An arginine in a loop of the target, a cytoplasmic protein from Micromonospora, lay where the heavy and light chains of an antibody Fv met. All complexes described here were modelled, and the binding outcomes were predicted from them rather than measured.

Target sequence: MATFDEWLTAYDVVYRALPATSDLACPNCGHRTLRIVFTARPAAAEGYVSFWCDTCLEGIYVSRAPVPPGVTARSTDEPSEERNRGIPDYRLVT

Starting Fv: VH: QVQLVQSGAEVKKPGASVKVSCKASGYTFTYYDMNWMRQAPGQGLEWMGWIYTLSGTGTYADKFQGRVTFTLDTSISTAYMELSRLRSDDTAVYYCARPARLSHRYLDYWGQGTLVTVSS VL: DVVMTQSPLSLPVTLGQPASISCRSSQSVVDGLGDTQLHWYLQKPGQSPQLLIYLASNRASGVPDRFSGSGSGTDFTLKISRVEAEDVGVYYCMQADVSTDTFGQGTKLEIK

Binder residues carry the prefix H: or L: and are numbered sequentially along each chain; target residues have no prefix. The arginine, R64, formed a salt bridge with L:D101, hydrogen-bonded to the CDR-L3 backbone and lay against H:W50. Nearby, CDR-H3 paired with the backbone of S63, while CDR-H1 and CDR-H2 covered the helical surface from D5 to R16. Each mutant was compared with the reference, the best design up to that point.

## Mutant 1: H:Y32R

Relative to the starting design, H:Y32R was predicted to bind worse. This CDR-H1 position was peripheral, grazing D5 as tyrosine and F4 as arginine. Light-chain hydrogen bonds were both gained and lost, so the contacts offered no clear explanation.

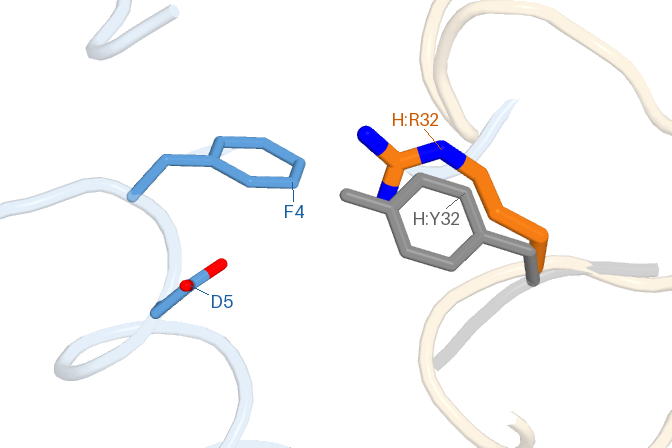
H:Y32R near F4 and D5, with the old side chain gray, the new one orange and target residues blue. The close-ups each come from a single predicted structure, whose polar contacts are dashed; a bond that most other predictions lack is treated as absent in the text.

## Mutant 2: H:R105W

Versus the reference, the H:R105W variant was predicted to be much the weaker binder. The CDR-H3 arginine had hydrogen-bonded to the S63 backbone and rested against R64 despite their like charges. Tryptophan kept those contacts and removed the charge, leaving the loss largely unexplained, although H:S103 came away from F4.

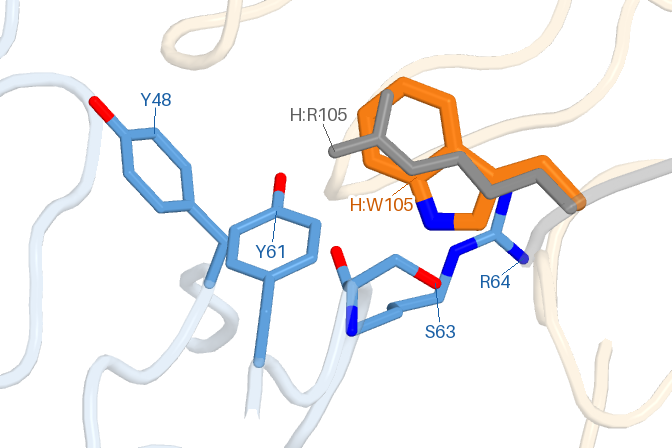
H:R105W with Y48, Y61, S63 and R64.

## Mutant 3: L:D97R

For L:D97R, the computed verdict was a large loss. The CDR-L3 aspartate had formed a salt bridge with R41 and bonded to R64 through its backbone. The mutant could not be placed reliably, but charge reversal beside these arginines plausibly introduced repulsion.

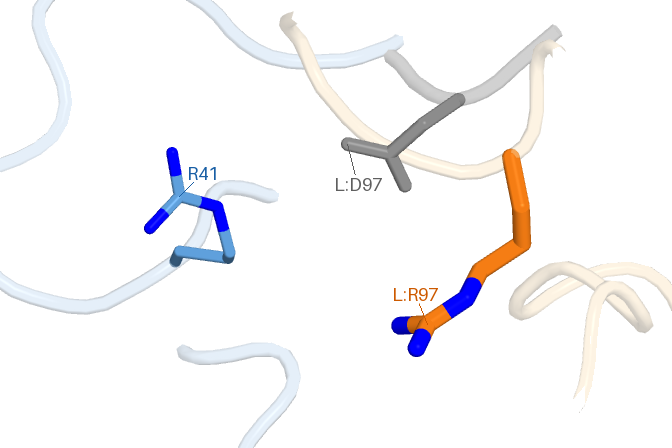
L:D97R with R41.

## Mutant 4: H:Y52W + H:S55T + L:A96R

H:Y52W + H:S55T + L:A96R greatly weakened predicted binding. In CDR-H2, H:Y52 had hydrogen-bonded to Y11 and nestled among Y15, A65 and P66, whereas H:S55 only brushed P66 and L:A96 only brushed R64. No dependable structure emerged. A bulkier ring or a positive charge near R64 could each have contributed.

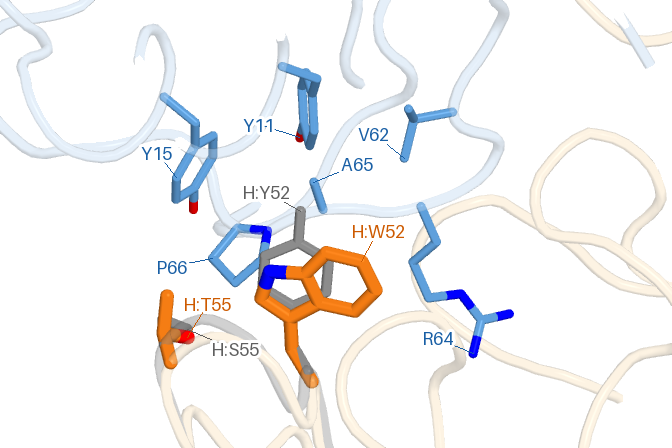
H:Y52W and H:S55T with Y11, Y15, A65 and P66.

## Mutant 5: H:Y52Q + H:T59S + L:D31S

The binder was modified through H:Y52Q + H:T59S + L:D31S, and its expected affinity fell sharply. The substitutions replaced the H:Y52 ring, a threonine bonded to E46 and an aspartate at the edge of Y61. Loss of aromatic packing was a possible cause, but the binding geometry was uncertain and no substitution was isolated.

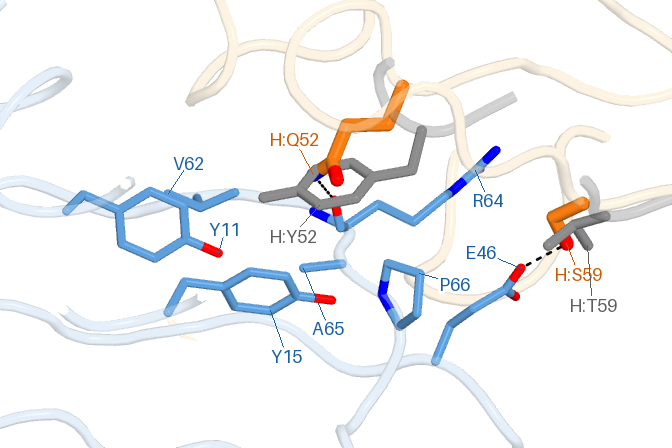
H:Y52Q and H:T59S with Y11, Y15, E46 and P66.

## Mutant 6: L:L33N

Relative to the reference, L:L33N was predicted to bind about the same and was not retained. Both side chains lay against Y61 from CDR-L1. A new hydrogen bond from L:D31 to Y61 may have offset lost CDR-H3 packing against F4 and L8.

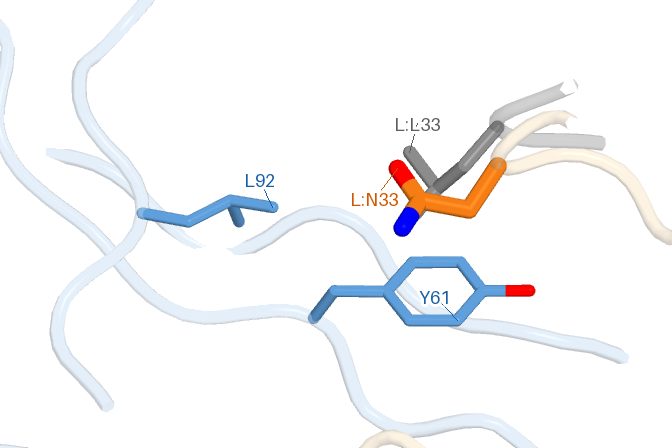
L:L33N with Y61 and L92.

## Mutant 7: H:Y31K + H:R105W + L:G32M

Versus the reference, H:Y31K + H:R105W + L:G32M was the weaker binder in the prediction. Lysine preserved the tyrosine's contacts with L8 and T9, and methionine reached T39, Y48 and T76, but the L:V98 backbone lost its bond to R64. H:R105W, very unfavorable alone, may have accounted for this milder decline.

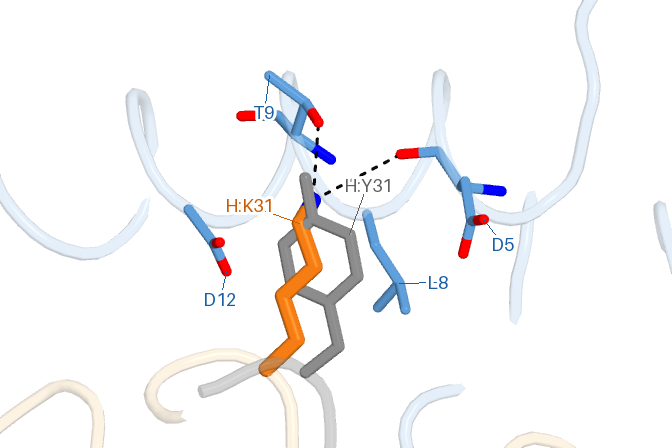
H:Y31K with D5, L8, T9 and D12.

## Mutant 8: H:L54I

For H:L54I, the computed verdict was neutral, and leucine stayed. Isoleucine remained against Y15 and R16, traded D12 for Y11 and added a backbone hydrogen bond to R16. This part of the helix appeared to accept either branched hydrophobic shape.

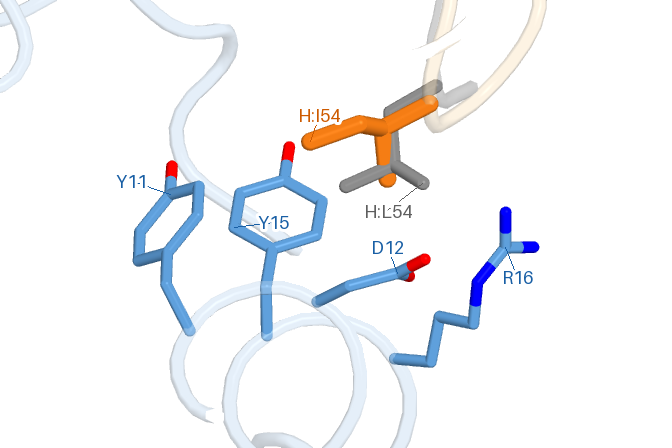
H:L54I with Y11, D12, Y15 and R16.

## Mutant 9: H:Y31F

H:Y31F improved predicted binding and entered the reference. Removing the hydroxyl cost a hydrogen bond to T9, but the ring now lay along T9 and D12 as well as D5 and L8. Broader packing on the helix, with no hydroxyl to strip of water, may have outweighed that bond.

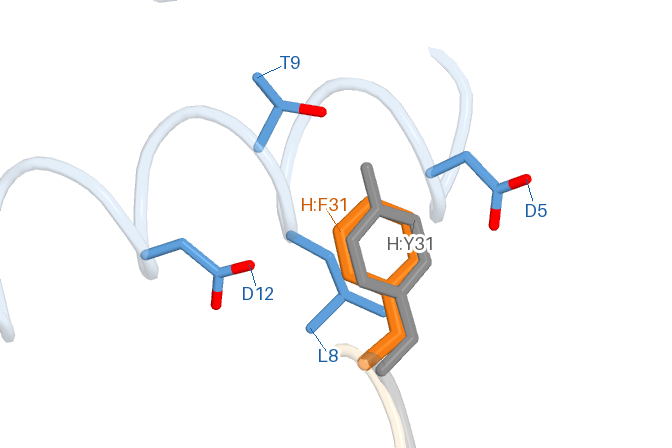
H:Y31F with D5, L8, T9 and D12.

## Mutant 10: H:L102V

With H:L102V introduced, the binder's modelled affinity rose, and the substitution was carried forward. Valine preserved this CDR-H3 position's backbone bonds to S63 and its packing with L8 and V62, and added F4. H:W50 also gained contact with E46 and A65, suggesting that the shorter side chain let the heavy chain settle more closely.

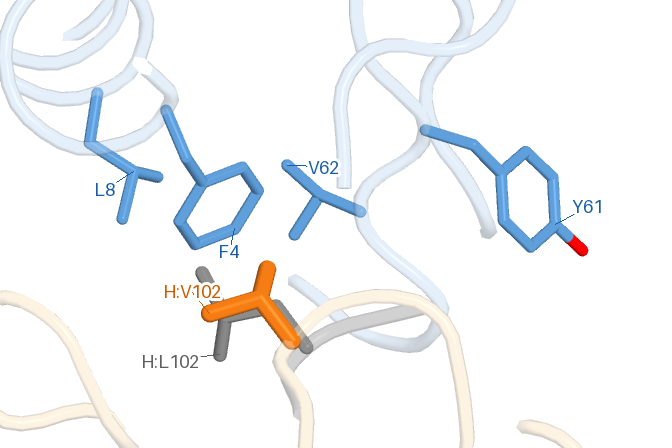
H:L102V with F4, L8, Y61 and V62.

## Mutant 11: H:V102T + L:G32A + L:D97S

Relative to the reference, H:V102T + L:G32A + L:D97S was expected to bind worse. Threonine, shaped like valine but polar, kept the S63 bonds yet lost the hydrophobic F4 and V62. Serine gave up the R41 salt bridge and the backbone bond to R64, while alanine touched T76. Either set of losses could have explained the result.

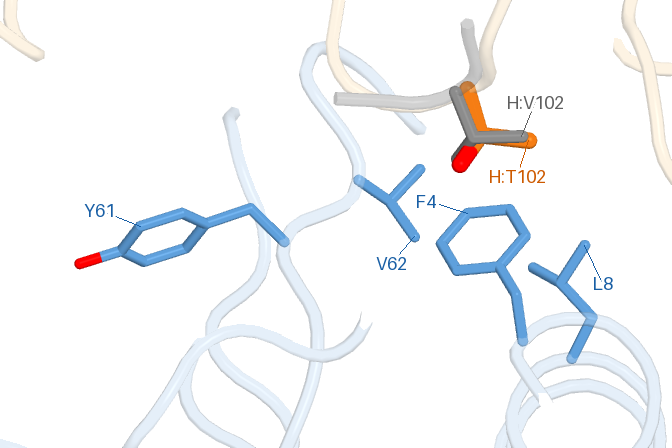
H:V102T with F4, L8, Y61 and V62.

## Mutant 12: H:A100G + L:V30L + L:G32A

Versus the reference, H:A100G + L:V30L + L:G32A was predicted to be the stronger binder, and all three substitutions were kept. The added methyl at L:32 turned glancing contact with Y48 and Y61 into packing, although H:V102 lost V62. The other two positions had no lasting target contact before or after. They may have altered loop shape, so the gain could not be assigned to alanine alone.

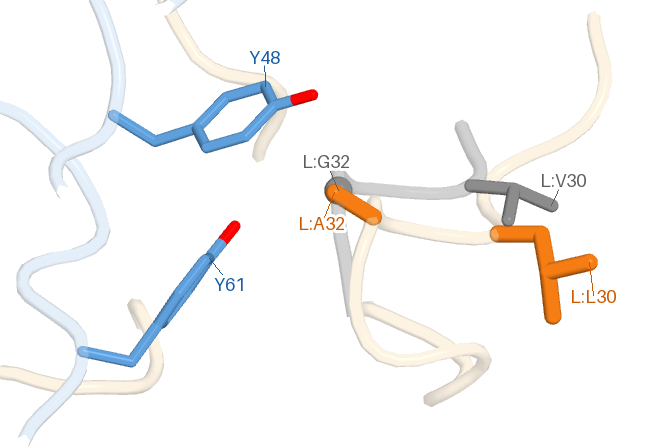
L:G32A and L:V30L with Y48 and Y61.

## Mutant 13: H:Y52F

For H:Y52F, the computed verdict was a loss. Phenylalanine still sat among Y15, A65 and P66 but could not hydrogen-bond to Y11, and H:W50 came away from E46. Unlike the hydroxyl at H:31, this one appeared to be worth keeping.

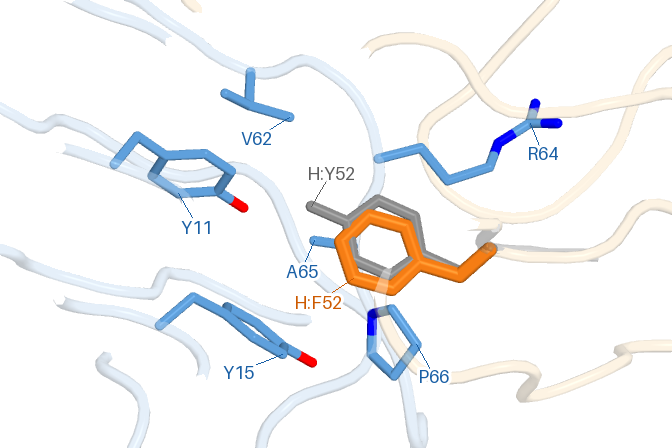
H:Y52F with Y11, Y15, A65 and P66.

## Mutant 14: L:D97S

L:D97S on its own greatly weakened predicted binding. In this reference the aspartate no longer bridged to R41, but its backbone still bonded to R64. Serine lost that bond, and H:W50 withdrew from E46, A65 and P66. Despite small gains elsewhere, the result suggested that aspartate helped position CDR-L3 beside the target's arginines.

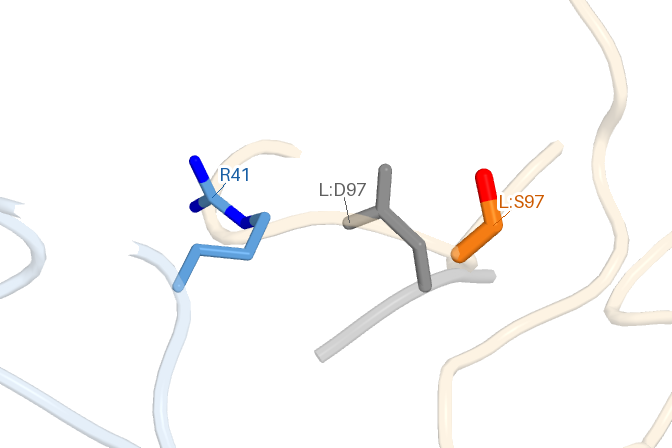
L:D97S with R41.

## Mutant 15: H:R101N + H:D108A + L:D97T

The binder was altered through H:R101N + H:D108A + L:D97T, and its expected affinity fell. Neither heavy-chain position had engaged the target consistently in the reference, and asparagine only grazed F4. Threonine, like serine, lost the R64 bond, with the same retreat of H:W50. New bonds from H:S103 to Y61 and from L:S99 to R64 may have softened the loss.

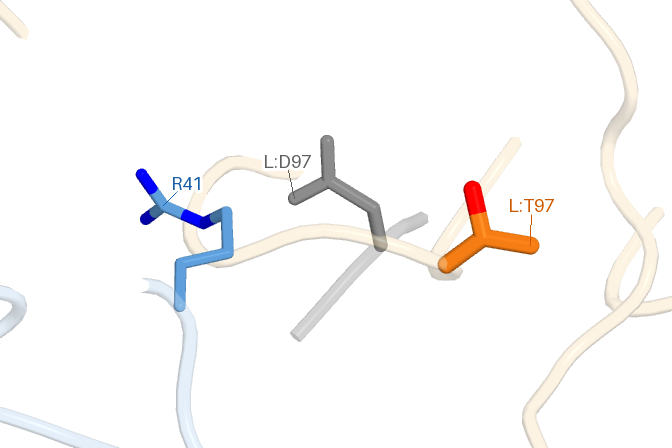
L:D97T with R41.

## Mutant 16: H:W50Y

Relative to the reference, H:W50Y was predicted to bind worse. The CDR-H2 tryptophan had spanned E46, R64, A65 and P66, whereas tyrosine reached only R64. The smaller ring seemed unable to cover this broad loop surface.

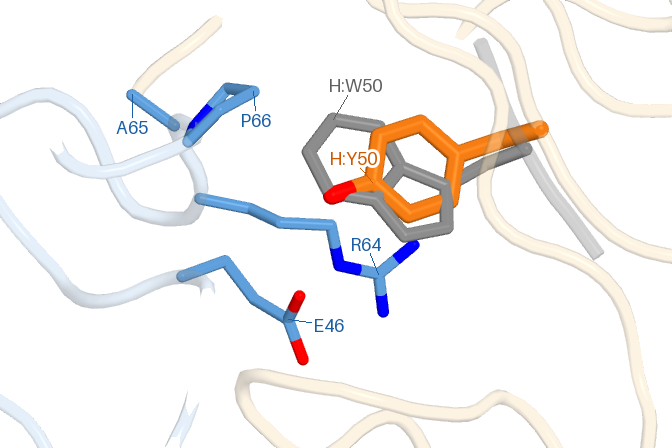
H:W50Y with E46, R64, A65 and P66.

## Mutant 17: H:S103R

Versus the reference, the H:S103R variant was modelled as the weaker binder. Arginine stayed against Y61 and added a backbone bond to S63, while L:V98 lost Y48. The contacts, mostly gains, did not explain the decline.

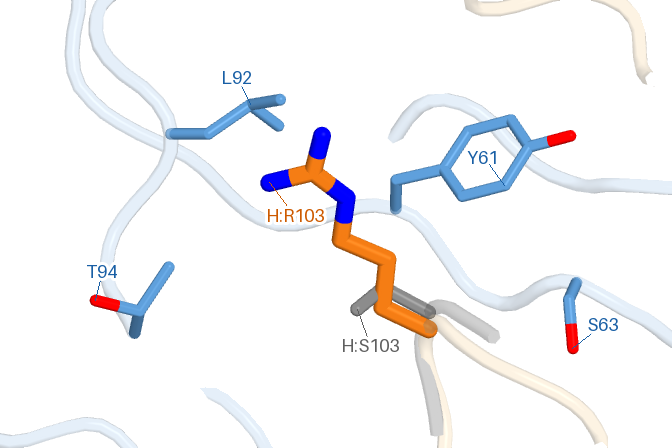
H:S103R with Y61, S63, L92 and T94.

## The best design and what the predictions favored

The best design was mutant 12, carrying H:Y31F + H:A100G + H:L102V + L:V30L + L:G32A. It was predicted to bind far better than the starting Fv, and its interface was modelled with confidence.

Final Fv: VH: QVQLVQSGAEVKKPGASVKVSCKASGYTFTFYDMNWMRQAPGQGLEWMGWIYTLSGTGTYADKFQGRVTFTLDTSISTAYMELSRLRSDDTAVYYCARPGRVSHRYLDYWGQGTLVTVSS VL: DVVMTQSPLSLPVTLGQPASISCRSSQSVLDALGDTQLHWYLQKPGQSPQLLIYLASNRASGVPDRFSGSGSGTDFTLKISRVEAEDVGVYYCMQADVSTDTFGQGTKLEIK

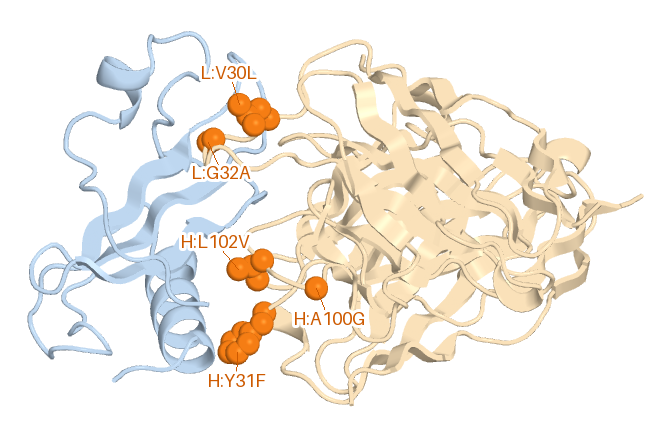
The final complex, with the target pale blue, the binder pale orange and side chains that differ from the start shown as orange spheres.

The predictions favored a binder that enclosed R64, using the CDR-L3 backbone, an aspartate at L:101 for the salt bridge and a broad tryptophan at H:50. Aspartate was preferred at L:97, and arginine over tryptophan at H:105 despite the neighboring like charge. Along the helix, they favored phenylalanine at H:31, a tyrosine at H:52 able to bond to Y11, and either leucine or isoleucine at H:54. A compact, nonpolar valine suited H:102, meeting F4 and L8 while its backbone paired with S63. Alanine at L:32 fitted against Y48 and Y61, though it was tested only in combination.

The changes to avoid were replacing the acid at L:97, shrinking the ring at H:50, removing the hydroxyl at H:52, and introducing arginine at H:32 or H:103. Every predicted improvement came from small substitutions that adjusted the fit while preserving the hydrogen bonding around S63 and R64.